# A helical minibinder against a bacterial fructose phosphotransferase

The target was a bacterial protein-N(pi)-phosphohistidine--D-fructose phosphotransferase, or possibly one domain of it, from the system that couples sugar uptake to phosphorylation. Its site lay along a helix and the neighbouring loops, where exposed nonpolar side chains sat beside charged ones.

Target sequence: MNIVAITACTSGIAHTYIAKEKLIKAAQSLGHSIYVETQGTIGVENELRKENIAEADVVIIAADIKVSGKERFAGKRIVEVPTQLLIKSPKALINKLQEDMIPKV

Starting binder, 94 residues: SLRRMIKRLFEVVLKVFEKVDENSPEIDEEIDLYIDVMIQMANKILEMAYQQGASQDLINLLKDTKRALIKLKKDPNRTKKDLLRILYNLLRNV

Backbone model:
């Protein structure tokens, strides 16, 4: 799968980076392409490229705060989860999204 | 205030990492992940420390911590206790 994601935590830099790294490592270990943008008090980092959004099979929003720029994902499958779920069970989340995404040929 | 921010941020990492099961078959993968997180945090905080004119003692503490993390990342025999030791040392001296 081609995955794009946003992580945004109220608790600041630590949880945002943990969630981002957990998600990236889980997706890569399962053979998926992933790009992660972070939003928070320090601003936006690794802003998602328009090309990557266009190719995405799923958009994951792991946020404890309001996320900016959700209009970029119009027409995409958007999955919103608490950041704690992503930190606790990132591989299980991705596998469930892949199972739910079985539109057959 | 920078010292307080460092303490607060790395206490979060400590609380989350303490819960990682040392006997998990994925323990080395978890250690690697938390090393990367701590290095990224240390880099960001060092940028802030230089901009704010932080004391040389604080800058050296962060650099020493980062150096220890990089060394641990390359250690094939690294353990959860090794990373906890680095984390406790940072928190004790900030």
């Amino acid at each position: 799968m081609n995955i794009v994601a946003i992580t945004a935590c109220t608790s600041g830099i630590a949880h945002t980076y943990i969630a981002k790294e957990k998600l990236i490592k889980a997706a890569q270990s399962l053979g998926h392409s992933i790009y992660v943008e972070t939003q928070g008090t320090i601003g936006v980092e690794n802003e998602l490229r328009k090309e990557n959004i266009a190719e995405a099979d799923v958009v994951i929003i792991a946020a404890d705060i309001k996320v900016s720029g959700k209009e970029r994902f119009a027409g995409k499958r958007i999955v919103e989860v608490p950041t704690q779920l992503l930190i606790k069970s990132p591989k299980a989340l991705i596998n469930k999204l892949q199972e739910d995404m079985i539109p057959k040929v | 205030s920078l010292r307080r921010m460092i303490k607060r941020l790395f206490e979060v990492v400590l609380k989350v990492f303490e819960k990682v099961d040392e006997n998990s078959p994925e323990i080395d993968e978890e250690i690697d992940l938390y090393i990367d997180v701590m290095i990224q945090m240390a880099n960001k905080i060092l940028e802030m420390a230089y901009q704010q004119g932080a004391s040389q003692d604080l800058i050296n503490l962060l650099k020493d911590t980062k150096r220890a993390l990089i060394k641990l990342k390359k250690d094939p025999n690294r353990t959860k206790k090794d990373l906890l030791r680095i984390l406790y040392n940072l928190l004790r001296n900030v």

All structures and outcomes described here were computed, and none was tested in the laboratory.

The starting binder met the target with two helices. From helix 1, L9 lay against target I13, and V12 against target A14 and H15. From helix 2, L33, Y34, V37 and M41 covered the target helix between A14 and K25. Around them, binder Q40 made hydrogen bonds, while binder E30, D36 and K44 formed salt bridges. Each mutant was compared with the template, meaning the best design up to that point, which at first was the starting binder.

## Helix 2 and its surroundings

L33E+Q40Y ranked far lower than the template. Binder L33 had rested against target E21, K22 and K25, and binder Q40 had hydrogen bonded to target K20 and E21. The mutant could not be placed reliably, so its contacts were unknown. Lysine and glutamate have nonpolar stems on which a leucine can lie, and a new negative charge near target E21 may have suited that surface poorly. The bulky tyrosine could also have been responsible.

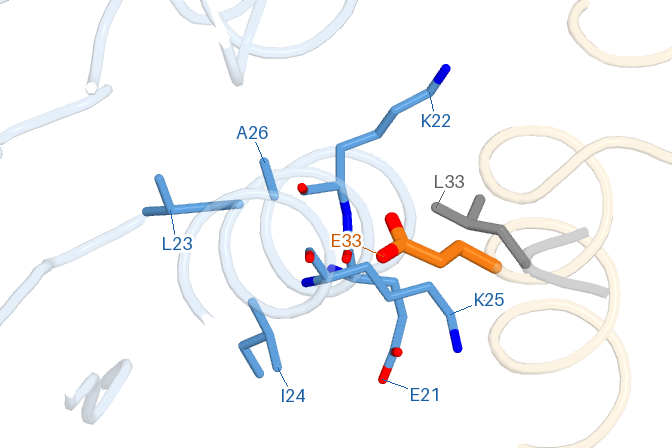
L33E laid onto the template's pose near target E21, K22 and K25, with the old side chain gray, the new one orange and target residues blue. Throughout, dashed lines are the polar contacts of just the one model drawn; a bond that most other predictions lack is treated as absent in the text.

With V16I+V37M, predicted binding was weaker. Binder V16, on helix 1, had only grazed target H15, whereas binder V37 had sat among target Y17, I18 and E21. No dependable complex emerged. Methionine may have been too long for the space at position 37, although the two edits were not separated.

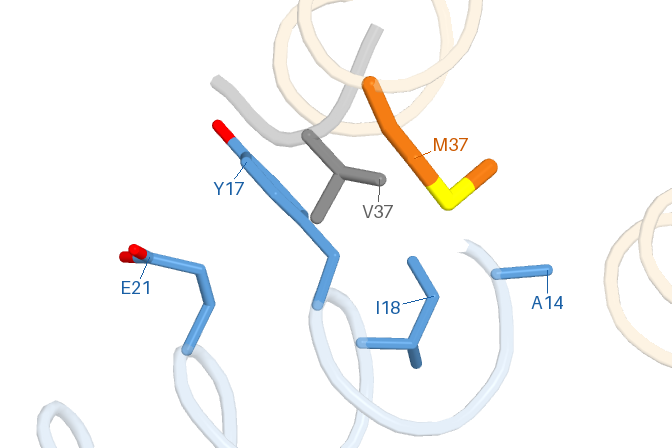
V37M beside target A14, Y17, I18 and E21.

The predicted effect of E29R+E30R was negative. Binder E29 had no lasting contact with the target, but E30 had formed a salt bridge with target K22. The mutant's position was uncertain. Reversing the charge at position 30 would replace an attraction to that lysine with a repulsion, a plausible source of the loss.

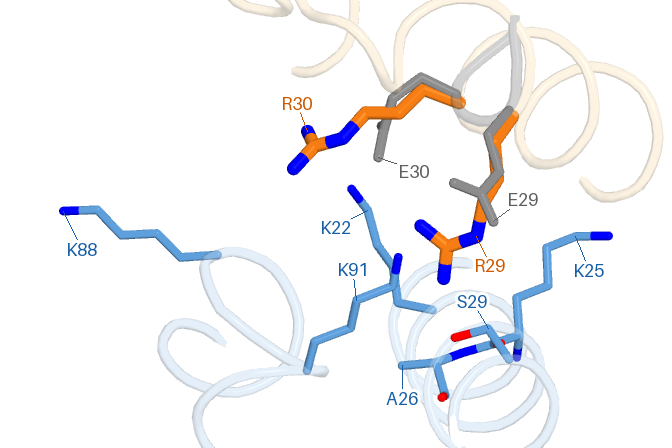
E29R+E30R laid onto the template's pose near target K22, K25, K88 and K91.

Predicted affinity decreased sharply with L33Q+Q40N. These edits replaced the binder leucine lying across target E21, K22 and K25 and the glutamine bonded to target K20 and E21, and left the binding mode unresolved. Neither added a charge. The likely costs were a more polar side chain at position 33, an amide with too short a reach at position 40, or both.

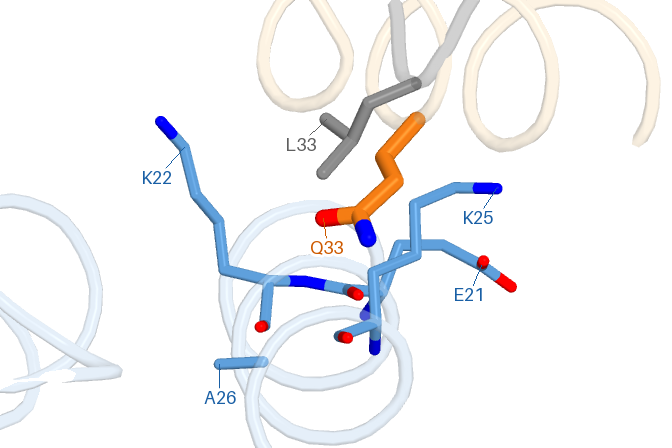
L33Q superimposed on the template's pose, with target E21, K22, K25 and A26.

R67K ranked about the same as the template and was not kept. This binder position lay on helix 3, and neither arginine nor lysine made a persistent contact with the target. An exchange that preserved charge away from the interface presumably had little to disturb.

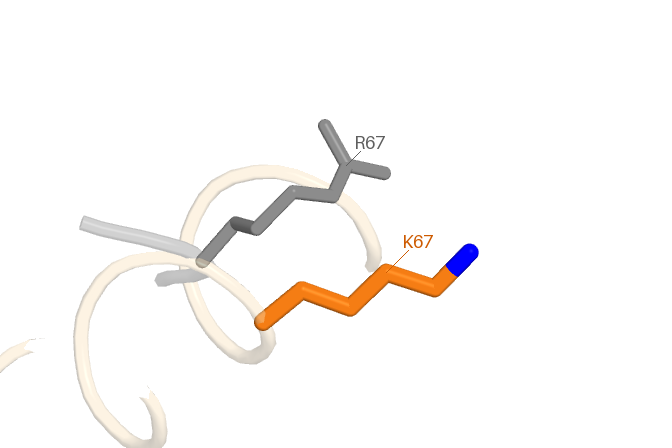
R67K, with no target residue near enough to be drawn.

E29Y+M41W ranked lower. Binder M41 had lain against target A14 and Y17, while E29 had no regular partner, and the mutant found no convincing placement. A rigid tryptophan may have failed to fit where a flexible methionine could, though a contribution from the tyrosine was not excluded.

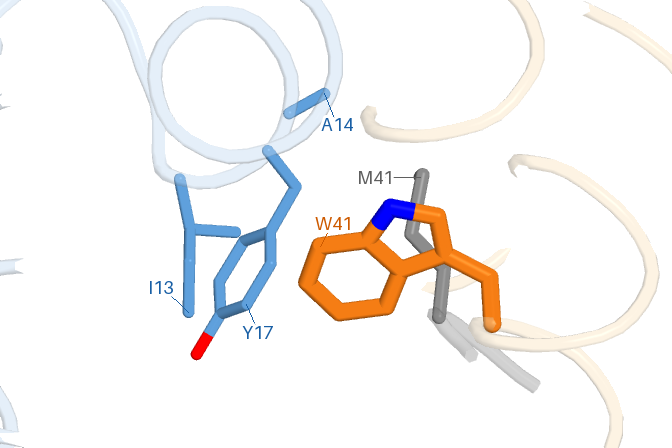
M41W next to target I13, A14 and Y17.

For E29P+E30H, predicted affinity decreased. Histidine removed the negative charge with which binder E30 had paired with target K22. Proline, which lacks a backbone amide hydrogen, may also have disturbed helix 2. With no trustworthy model of the complex, either explanation remained possible.

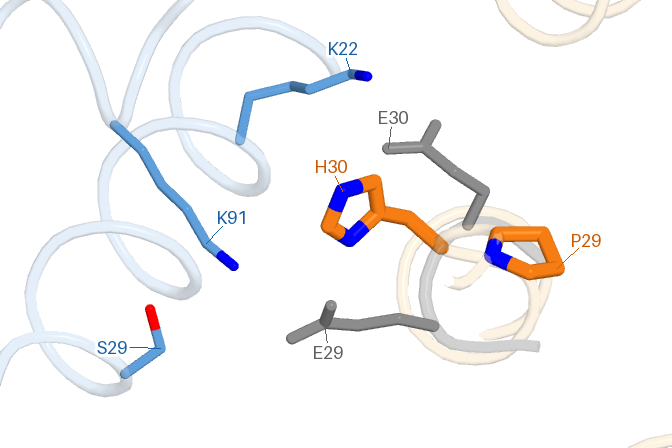
E29P+E30H laid onto the template's pose near target K22, S29 and K91.

V37L alone made predicted binding weaker. The binder's valine had nestled among target Y17, I18 and E21, whereas the leucine mutant could not be positioned with certainty. Leucine is also nonpolar, but it is one carbon larger and branches farther from the backbone. The result suggested that size and shape mattered here as well as hydrophobicity.

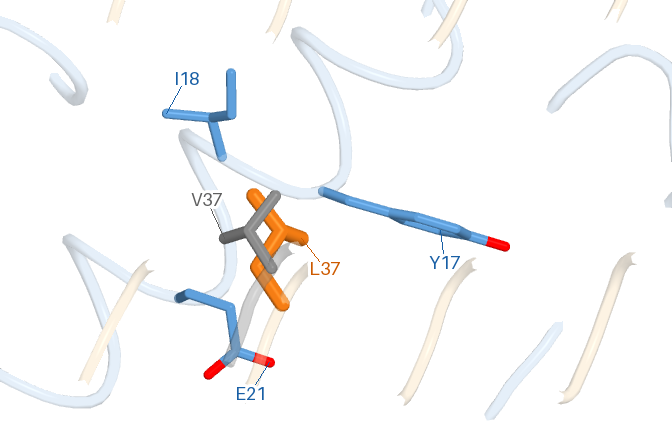
V37L among target Y17, I18 and E21.

## Along the target helix, from A14 to K25

V16F ranked far higher and became the template. Where the binder's valine had scarcely reached target H15, phenylalanine lay against target H15, I18 and I87. Elsewhere, binder M41 and K44 both gained contact with target I13. The ring probably filled space that valine had left open, burying more nonpolar surface and perhaps settling helix 2 against the target as well. As the only edit, it could be credited with the gain.

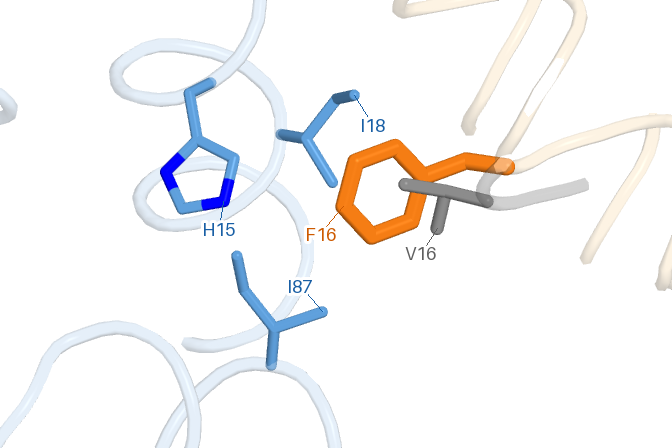
V16F with target H15, I18 and I87.

On this new template, E30H had a strongly negative predicted effect. Binder E30 had been paired with target K22, and without it no reliable complex was obtained. Histidine is mostly uncharged at neutral pH, which makes it a poor substitute in a salt bridge. This single edit supported the inference that losing E30 had also hurt the earlier double mutants at positions 29 and 30.

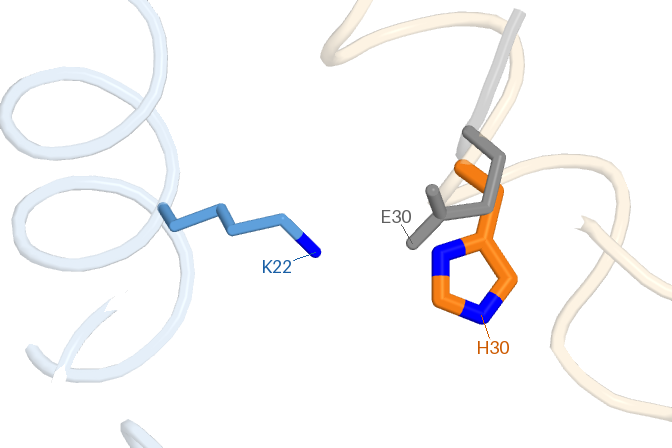
E30H beside target K22.

Predicted binding was much weaker for M41W+K44V. Binder M41 had touched target I13, A14 and Y17, while binder K44 had lain along target I13 and I42 and formed a salt bridge with E45. The new contacts could not be established. Valine had neither the reach nor the charge of lysine, and tryptophan may again have been too bulky.

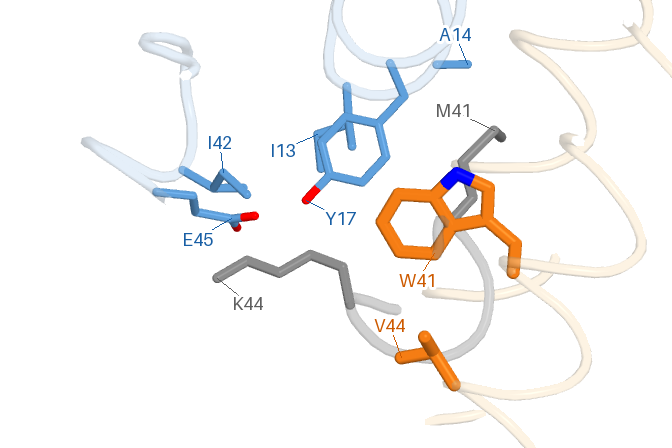
M41W+K44V near target I13, A14, Y17, I42 and E45.

V12A decreased predicted affinity greatly. The binder's valine had sat against target A14, which the alanine only brushed. Binder Q40 also lost a contact it had in the template with target Y17, and binder M41 and K44 lost theirs with target I13. Since target A14 offers just a methyl group, the binder probably had to supply the bulk, and trimming helix 1 seemed to loosen helix 2 too.

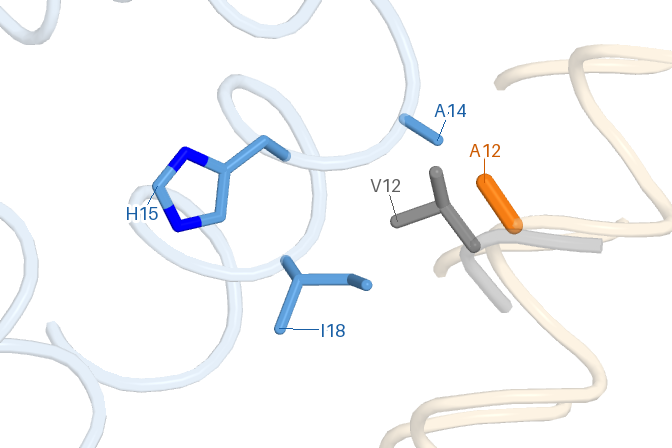
V12A facing target A14, H15 and I18.

The mutant Y34F ranked lower. Both rings lay against target I18, but binder M41 lost its contact with target I13. The edit removed only a hydroxyl group, for which no hydrogen bond to the target had been seen, so the contacts did not clearly explain the result.

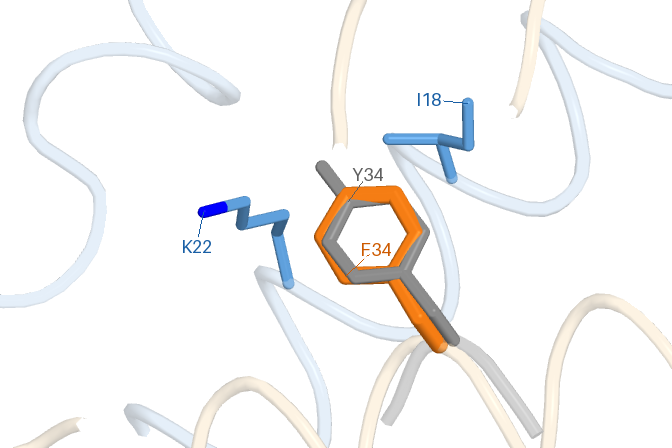
Y34F alongside target I18 and K22.

F16I+M41F ranked far lower. Binder I16 still touched target H15 but no longer reached I18 or I87, and binder F41 kept target A14 and Y17 but lost I13. Binder V37 and Q40 also lost contact with target Y17, as did binder K44 with target I13. Removing the ring at position 16 probably undid much of its benefit, while a ring at position 41 may have held helix 2 away from the surface.

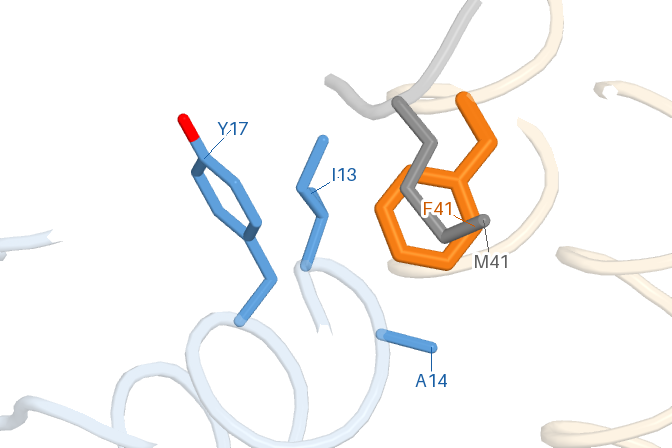
M41F beside target I13, A14 and Y17.

With D36E+V37F, the predicted effect was strongly negative. Binder D36 had formed a salt bridge with target K25 while lying near the like charge of target E21, and binder V37 had fitted against target Y17, I18 and E21. The mutant had no well-defined placement. Crowding by phenylalanine would agree with the methionine and leucine results at position 37, though the longer acid at position 36 may have contributed.

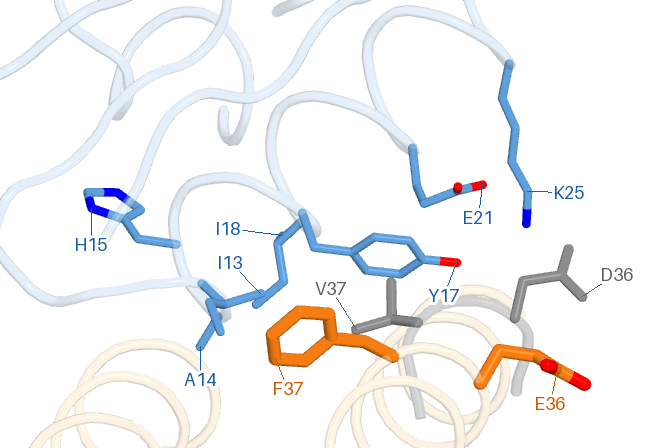
D36E+V37F near target Y17, I18, E21 and K25.

## The target's loops and polar contacts

K44R made predicted binding much weaker. The binder's arginine kept the salt bridge with target E45 and the contact with I42, and it added a hydrogen bond to the I42 backbone, but it no longer touched target I13. That loss may have mattered, yet the contacts hardly explained so large a drop. An extra hydrogen bond in a model was no guarantee of a higher rank.

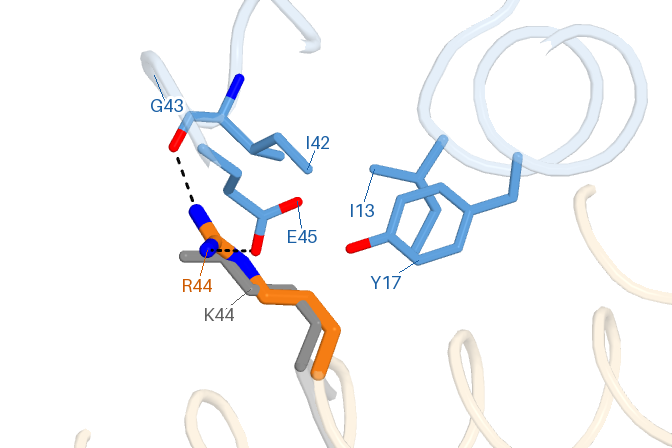
K44R with target I13, Y17, I42 and E45.

Predicted affinity increased greatly with L9E+M41I, and both edits joined V16F in the template. Binder L9 had simply leaned on target I13. The glutamate kept that contact, reached target A14, and hydrogen bonded to target S11 and the backbone of A14. Backbone amides at the start of a helix often lack partners, so a carboxylate probably suited this spot. Binder I41 touched target I13, A14 and Y17, just as methionine had. The new contacts pointed to position 9, but neither edit was tested alone.

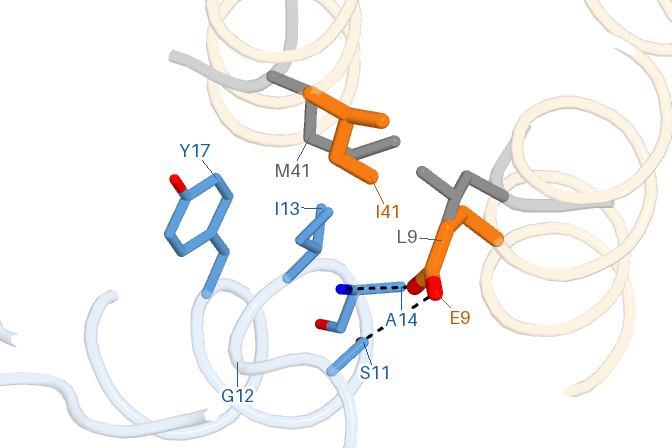
L9E+M41I near target S11, I13, A14 and Y17.

E9N+I41M ranked lower than this template. Binder N9 touched target I13 and A14 and hydrogen bonded to their backbones, but the bond to target S11 was gone. Methionine at position 41 met the same target residues as isoleucine, and binder I45 gained a contact with target I13. The shorter, neutral asparagine may have been only a partial substitute for glutamate, although the return to methionine could also have carried a cost.

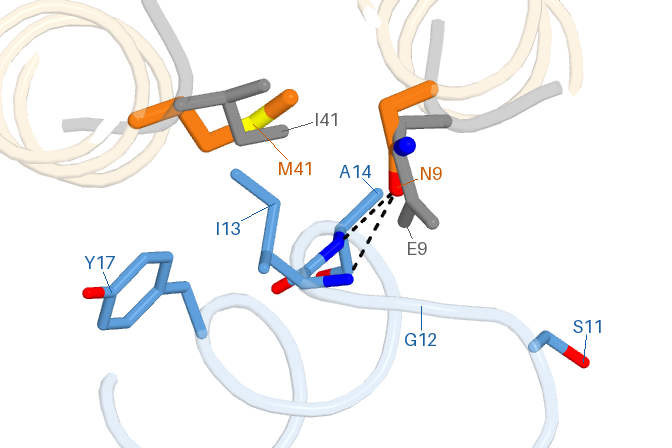
E9N+I41M beside target S11, I13, A14 and Y17.

For F16V+Q40E, predicted binding was weaker. Binder V16 touched target I18 but gave up H15 and I87. Binder E40 stayed against target Y17 and formed a salt bridge with K20, but it also brought a negative charge close to target E21. Glutamine can both donate and accept hydrogen bonds, which probably made it the better partner for these oppositely charged neighbours. Its loss could not be separated from that of the ring.

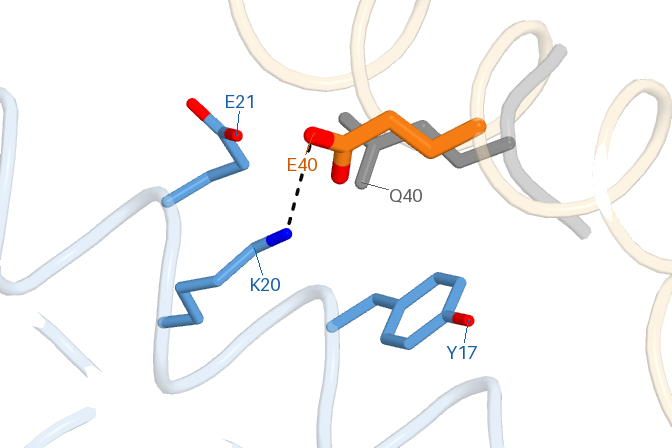
Q40E among target Y17, K20 and E21.

## The interface as a whole

The best design overall carried L9E+V16F+M41I. It ranked far higher than the starting binder, and its interface was predicted with confidence.

Final sequence: SLRRMIKREFEVVLKFFEKVDENSPEIDEEIDLYIDVMIQIANKILEMAYQQGASQDLINLLKDTKRALIKLKKDPNRTKKDLLRILYNLLRNV

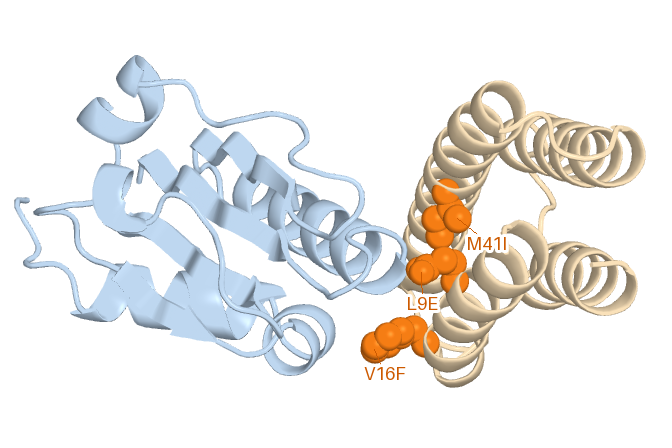
The whole final complex, with the target pale blue, the binder pale orange and the side chains that differ from the start as orange spheres.

The predictions favored a nonpolar centre with closely matched side chain sizes. On binder helix 1, this meant an aromatic ring at position 16 to span target H15, I18 and I87, and valine rather than alanine at position 12, over target A14. On helix 2, it meant a compact valine at position 37 and tyrosine at position 34, both against target I18. Leucine at position 33 and an aliphatic residue such as isoleucine at position 41 were also favored, though only on the evidence of paired edits.

Around that centre, the predictions favored polar groups matched to their neighbours: binder E9 at target S11 and the A14 backbone, binder E30 opposite target K22, a neutral binder Q40 between target K20 and E21, and binder K44 opposite target E45. The single edits argued against shrinking position 12, removing the acid at 30, dropping the hydroxyl at 34, enlarging 37 or using arginine at 44. With less certainty, the paired edits argued against polar residues at 33, replacements for glutamine at 40 and aromatic rings at 41.